A tryptophan, the only one in the binding site, lies on a helix of the target, a tetratricopeptide repeat (TPR) protein from Comamonadaceae. The helices that follow it present leucines, phenylalanines and a histidine, interspersed with lysines and an arginine. The design set against this surface is a 66-residue minibinder with two helices. All structures are computed, and every effect on binding described here comes from a predictive model, not from an experiment.

Target sequence: MYSTIRQRTLLGCAALITGFVIWSAQGAAPNTLIALGDQQWAAGQLELAQKTFEHAVKAEPRSVDAHMKLAGLQLSRQEFKACIETYQRAIGLDANNARAWLGLGFAYLHTGQNDLSLAALDEAIRIDPGNQEKLAPVLAKLGTP

Starting binder sequence: MSSTRAGREERAARRFLLRRRMRPFIFKALKRQLGPRAGSFKSEEDFEEFLREYVEEILDVMEDLV

In silico complex, binder last:
Amino acid sequence: MYSTIRQRTLLGCAALITGFVIWSAQGAAPNTLIALGDQQWAAGQLELAQKTFEHAVKAEPRSVDAHMKLAGLQLSRQEFKACIETYQRAIGLDANNARAWLGLGFAYLHTGQNDLSLAALDEAIRIDPGNQEKLAPVLAKLGTP
Amino acid sequence: MSSTRAGREERAARRFLLRRRMRPFIFKALKRQLGPRAGSFKSEEDFEEFLREYVEEILDVMEDLV
């Protein structure tokens, strides 16, 4: 009954999503914008993908995944100051996200902040020791005279 | 997750774009940063080959971020 059952909007959600979002993104609302941004990114539409990920972050300010996508795109676009801020927000949401520490470390590396880079990369290794083997060549060249 | 063929192709495209866009930037940044150590190499070409190898090592890890 209520159809709407409330929500008919359940039904409305299905209809709306079917009409528009099927090709843009699949899944829950937060993941819909992320999937769209990923498609735009893969197509080389980097400015559009960034706007899509910015919308994803605004729609769900506590989504670690949305922050990680935005930061990775900012890194790829060489927007390092913004990238650092976005990875820091992701870490504020989940301090045990090793990939966020890894991204922060590279953003610091590319801005010449080598001490901060080493600290972030060390934290990525502390959280996920599998990172040590992957990072060994990079750390050898970064941390030695 | 996006383990579909389309999802894997999209990720590969993002990784290709990352590497293409960042490679020249990282090379220039490392050359600036490591320039004081260039004198320990036998030639400028040997120094630049070292830099190209280092760039690829950095990119190999960075592509996990996309």

Each variant carries substitutions in the binder and is compared with the parent sequence, meaning the best design up to that point.

The first substitution is Glu10Gln, in the binder's first helix, where the glutamate rests against Gln39 and Ala42 of the target. Predicted binding is essentially unchanged. The glutamine keeps only the contact with Ala42, which suggests that the negative charge contributes little, and the parent sequence stays.

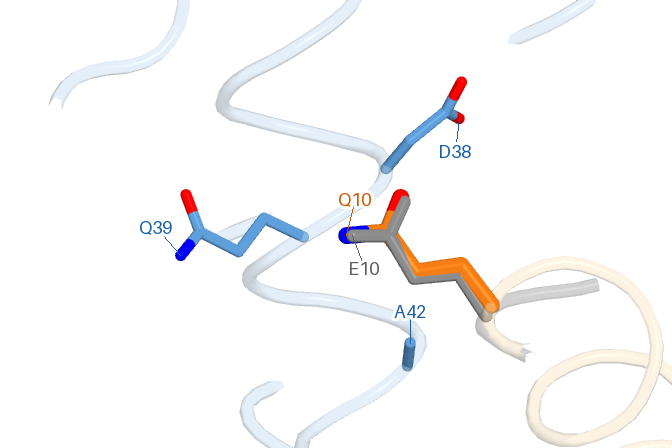
Glu10Gln beside target Asp38, Gln39 and Ala42, with the old side chain in gray, the new one in orange and target residues in blue. These views use one predicted model apiece and draw its polar contacts as dashes; a bond that most other predictions lack is treated as absent in the text.

Ser40Arg lengthens a first-helix side chain that has no stable contact with the target. The calculation neither favors nor disfavors it, and it is not kept. The arginine only grazes the target's Pro145, probably too lightly to matter.

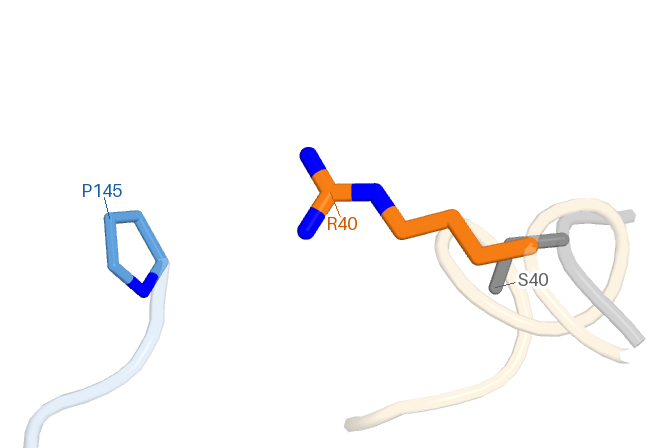
Ser40Arg with target Pro145.

Glu9Ala removes a charge early in the same helix, at another position without a steady partner. This variant is predicted to bind about as well as the parent sequence, which remains in place. The alanine likewise stays clear of the target.

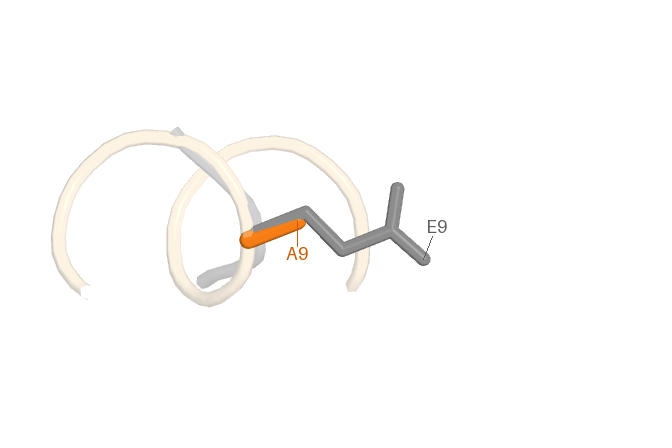
Glu9Ala, with no target residue near enough to draw.

In the second helix, Val61Phe replaces a valine nestled among the target's Leu102, Phe106, Lys134 and Leu135. It is predicted to weaken binding greatly, and the model can no longer place the binder with confidence. Both residues are hydrophobic, so size and shape are the likely problem: a space that suits valine may have no room for a ring.

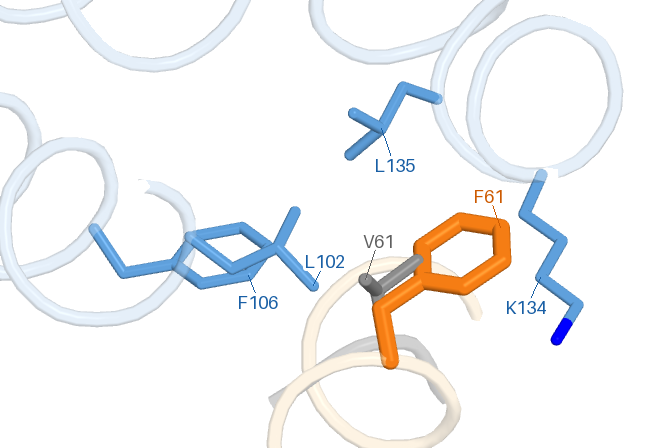
Val61Phe among target Leu102, Phe106, Lys134 and Leu135.

Gln33Asp and Val66Ile come together. The binder's Gln33 hydrogen-bonds to target Asn114, and its terminal Val66 lies against target Trp41. Predicted binding is weaker. The aspartate has no lasting contact, while the isoleucine keeps Trp41 and adds Gly72, and binder Leu65 gains a backbone hydrogen bond to target Arg99. The lost bond to Asn114 may outweigh these gains, but the two effects cannot be separated.

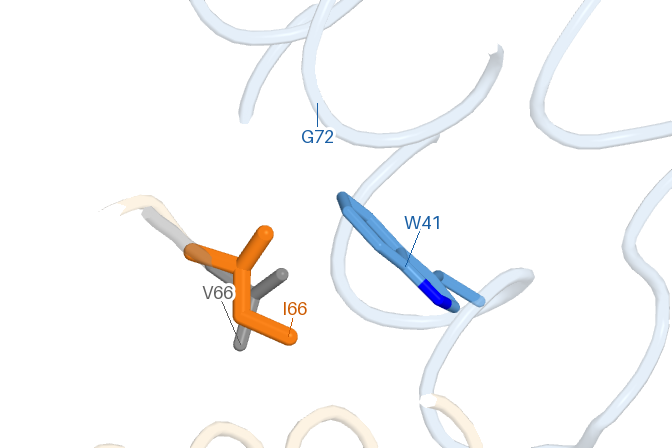
Val66Ile, one of the two substitutions, with target Trp41 and Gly72.

Another pairing combines Arg37Trp, at a first-helix arginine that just brushes target Lys141, with Met62Ile, at a second-helix methionine lying against target Leu75, Phe106 and His110. The calculation strongly disfavors this variant and yields no reliable bound arrangement. A bulky indole might crowd the edge of the site, or a branched isoleucine might lack the reach of methionine; either could be responsible.

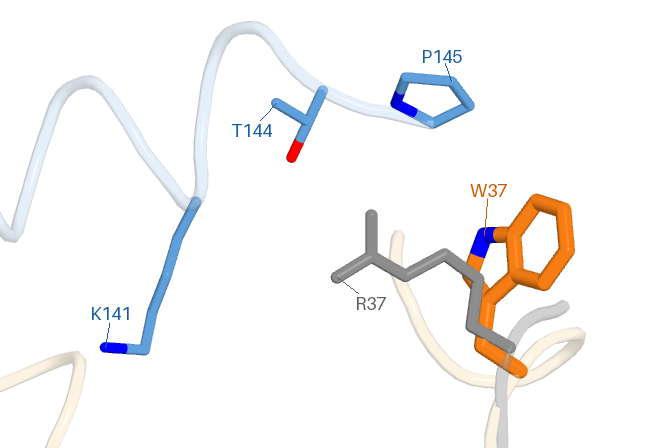
Arg37Trp near target Lys141, Thr144 and Pro145, with the variant overlaid on the parent's pose.

Ile58Arg alters a second-helix residue that packs against the target's Phe106 and Val138. The variant is predicted to bind much worse, and its position on the target becomes uncertain. Burying a long, charged side chain among nonpolar groups is generally costly, and that is the probable cause here.

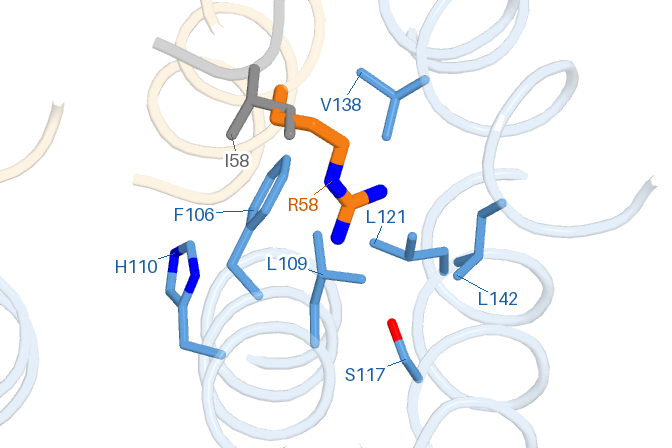
Ile58Arg overlaid on the parent's pose, with nearby target residues including Phe106, Leu109, Val138 and Leu142.

Leu17Arg changes the first-helix leucine that leans on target Trp41. Predicted binding is far weaker, with no dependable model of the complex. Although arginine can stack on tryptophan, this spot appears to need a compact hydrocarbon side chain against the ring.

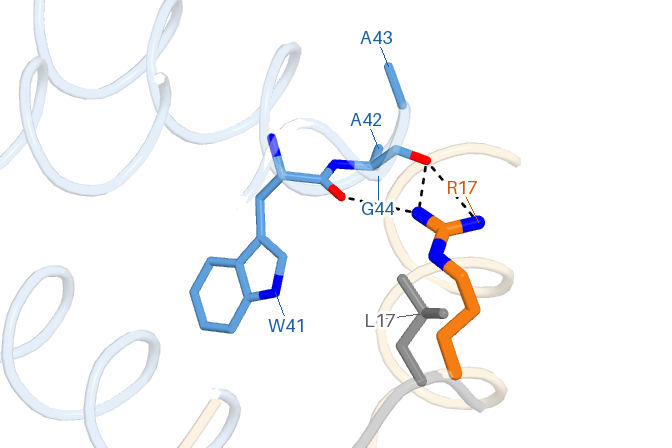
Leu17Arg beside target Trp41, Ala42, Ala43 and Gly44.

Glu10Gln returns alongside Arg21Leu. In the first helix, Glu10 touches target Gln39 and Ala42, while Arg21 packs against Leu46, hydrogen-bonds to the backbone of Ser76 and uses its own backbone to bond with Gln78. The pair is predicted to strengthen binding, and both substitutions enter the parent sequence. Gln10 again touches just Ala42, and Leu21 retains only the backbone bond to Gln78. Since Glu10Gln alone made little difference, Arg21Leu probably supplies the gain. The contacts do not explain it, though leucine may avoid the cost of confining a flexible, charged side chain.

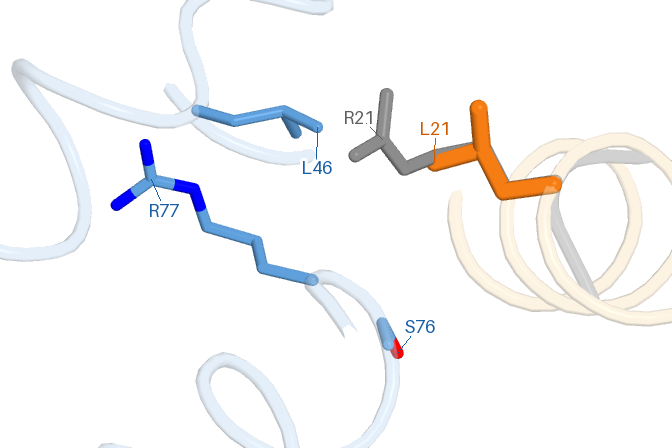
Arg21Leu with target Leu46, Ser76 and Arg77.

Phe50Val shrinks a second-helix residue whose ring lies against target Lys141. This substitution is heavily disfavored by the calculation. The valine makes no steady contact, binder Tyr54 loses its packing and hydrogen bond with target Val138, and binder Phe25 leaves target His110. Small gains at binder Gln10 and Met22 do not compensate. The ring seems both to cover the lysine's aliphatic stem and to help seat its neighbors.

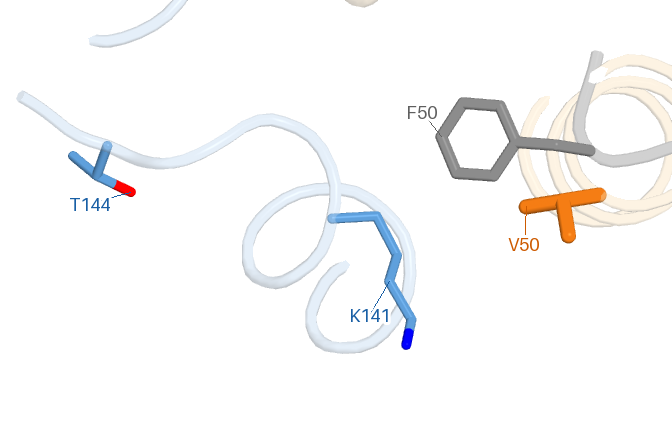
Phe50Val with target Lys141 and Thr144.

One turn along, Tyr54Leu replaces a tyrosine that packs against target Val138 and Lys141 and hydrogen-bonds to the backbone of Val138. The variant is predicted to bind better and becomes the parent sequence. Leucine preserves both packing contacts without the hydrogen bond, so nonpolar contact appears to be what matters. The smaller side chain may also let the helices resettle: binder Met22 gains target Leu75 and Ser76, binder Ala29 meets His110 as Phe25 and Met62 leave it, and binder Glu57 slips off Pro137.

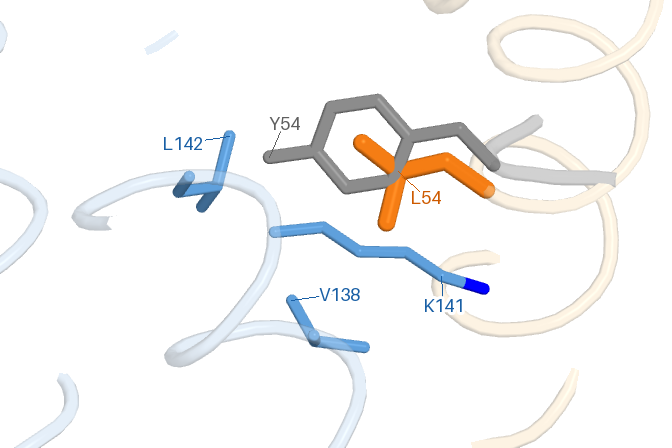
Tyr54Leu with target Val138, Lys141 and Leu142.

Leu21Ile is combined with Leu65Ala. The binder's Leu21 makes a backbone hydrogen bond to target Gln78, and Leu65, at the end of the second helix, packs against Arg99, Leu102 and Gly103. Together the substitutions are predicted to weaken binding sharply. Ile21 loses the bond and only skims the target. Ala65 gains a backbone hydrogen bond to Tyr87 but packs against Leu102 alone, and other contacts shift along both helices. A cavity at position 65 and a branched residue less suited to a helix at 21 are both plausible causes.

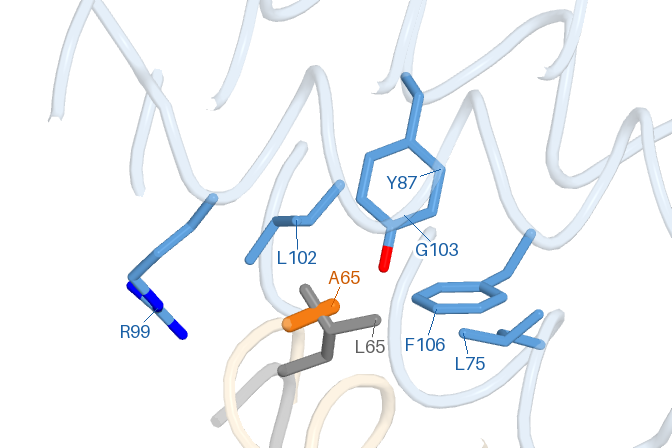
Leu65Ala, one of the pair, among target Leu75, Tyr87, Arg99, Leu102, Gly103 and Phe106.

Ile58Trp revisits the binder isoleucine that sits against target Phe106 and Val138. Predicted binding is much weaker. Yet the tryptophan keeps both partners and adds Leu109 and Leu142, so the contacts alone do not account for the result. Taken with the arginine variant, it suggests a space that fits isoleucine and is strained by larger residues, charged or not.

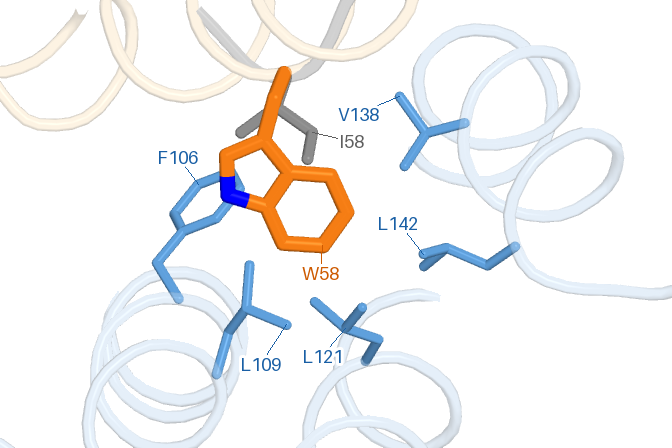
Ile58Trp among target Phe106, Leu109, Leu121, Val138 and Leu142.

Met22Lys concerns a first-helix methionine surrounded by the target's Leu75, Ser76, Gln78, Phe80 and His110. The calculation disfavors it by a wide margin and cannot settle on a bound structure. Lysine is similarly long and flexible, but it would presumably bury a charge with no acidic partner.

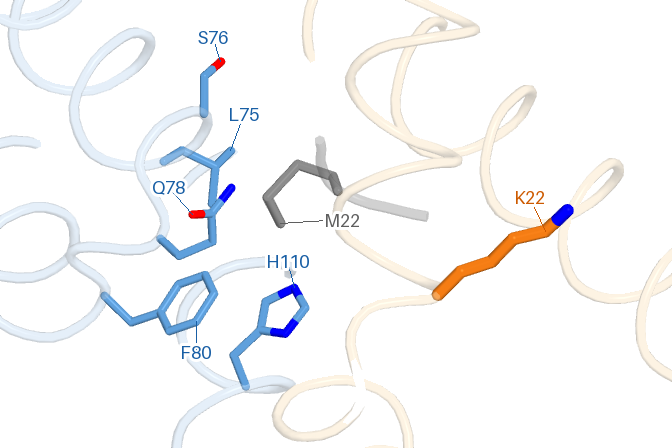
Met22Lys overlaid on the parent's pose, with target Leu75, Ser76, Gln78, Phe80 and His110.

Arg14Tyr replaces a first-helix arginine that lies along target Asp38, Trp41 and Ala42, close to the like charge of Lys69. The variant is predicted to bind far worse. Tyrosine keeps the packing, removes the repulsion and hydrogen-bonds to both the side chain and the backbone of Asp38, so the local contacts offer no clear explanation. A positive charge near that aspartate may be worth more than these bonds.

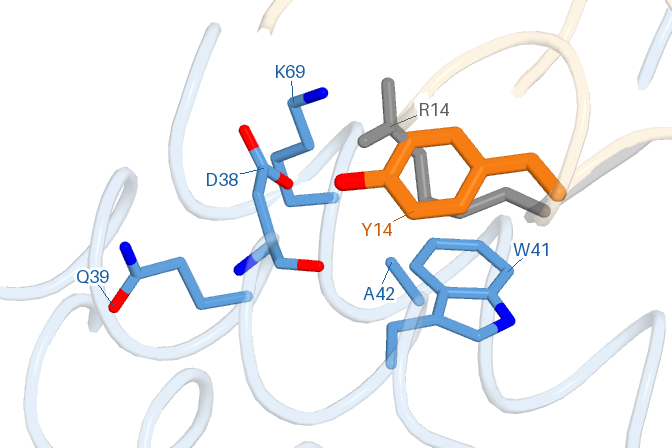
Arg14Tyr with target Asp38, Gln39, Trp41, Ala42 and Lys69.

Met22Phe is paired with Asp64Glu. The binder's Met22 touches target Leu75, Ser76, Gln78, Phe80 and His110, and Asp64, in the second helix, makes a backbone hydrogen bond to Arg99. Predicted binding is substantially weaker. Phe22 loses Leu75 and Ser76, whereas Glu64 keeps its bond and adds packing and a salt bridge with Lys134. A rigid ring may fit less well than methionine, although neither substitution can be blamed individually.

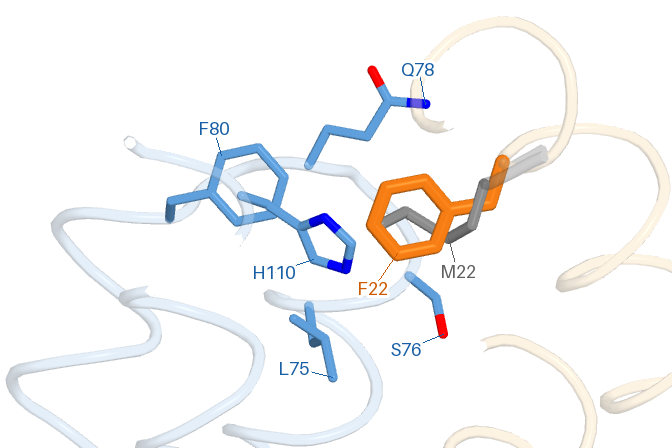
Met22Phe, one of the pair, with target Leu75, Ser76, Gln78, Phe80 and His110.

Glu57Asp shortens the second-helix residue that forms a salt bridge with target Lys141. It is favored by the calculation and joins the parent sequence. The aspartate keeps the bridge and also packs against Pro137. Binder Phe25 and Met62 regain target His110, while Met22, Ala29 and Leu30 each give up a contact. The shorter side chain may hold the same charge pair with a closer fit.

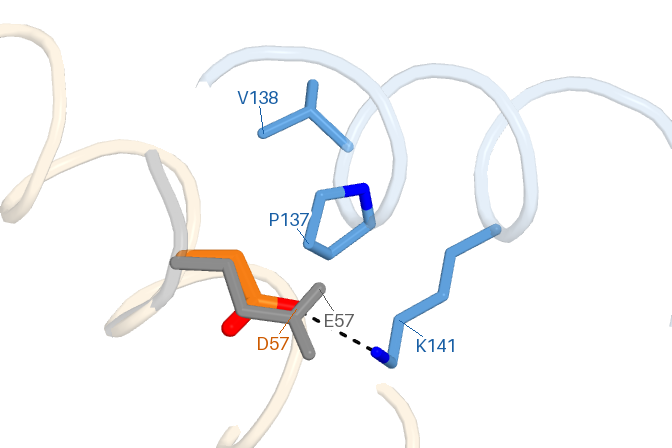
Glu57Asp with target Pro137, Val138 and Lys141.

Ala6Glu and Glu9Ala move a negative charge between two early first-helix positions, neither in steady contact with the target. Predicted binding hardly changes, and the parent sequence stands. Both new residues also remain off the interface, which probably explains the indifference.

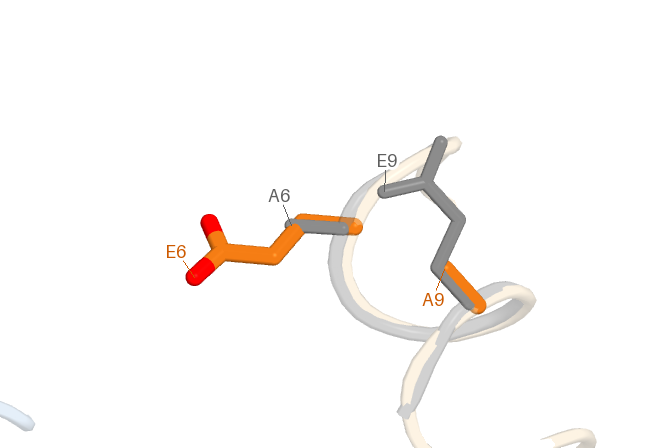
Ala6Glu and Glu9Ala, with no target residue close enough to show.

The best design overall carries Glu10Gln, Arg21Leu, Tyr54Leu and Glu57Asp. It is predicted to bind far better than the starting design, and its interface is modelled with confidence.

Final binder sequence: MSSTRAGREQRAARRFLLRRLMRPFIFKALKRQLGPRAGSFKSEEDFEEFLRELVEDILDVMEDLV

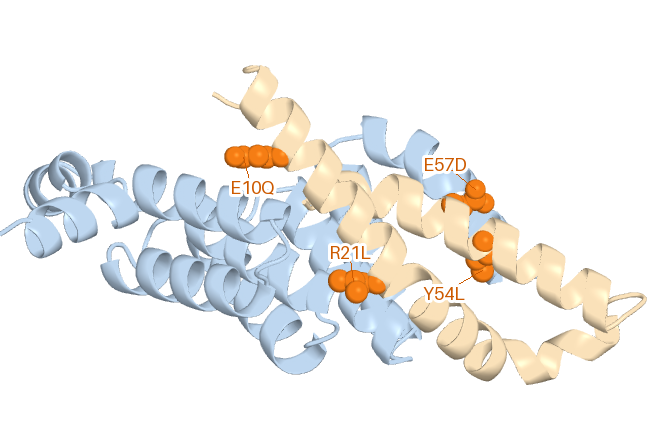
The final complex, with the target in pale blue, the binder in pale orange and the substituted side chains as orange spheres.

Against this target, the predictions favor closely fitted hydrophobic side chains at the center of the interface. In the binder's first helix these are Leu17 on target Trp41 and Met22 near Phe80 and His110, with leucine preferred to arginine at position 21. In the second helix, Ile58 and Val61 meet the patch around target Phe106, while Phe50 and Leu54 lie against Lys141. Met62 and Leu65 extend this packing and seem worth keeping, although each was changed only as part of a pair. Charge is favored beside an opposite charge, with binder Arg14 bridging to target Asp38 in the final model and the short Asp57 to Lys141. Binder positions 6, 9, 10 and 40 tolerate the substitutions tried.

The calculations argue against positive charges at binder positions 17, 22 and 58, large rings at 14, 58 and 61, and a small side chain at 50. Added contacts and hydrogen bonds do not reliably strengthen predicted binding; the favored designs have side chains that appear to match the available space and the local charge.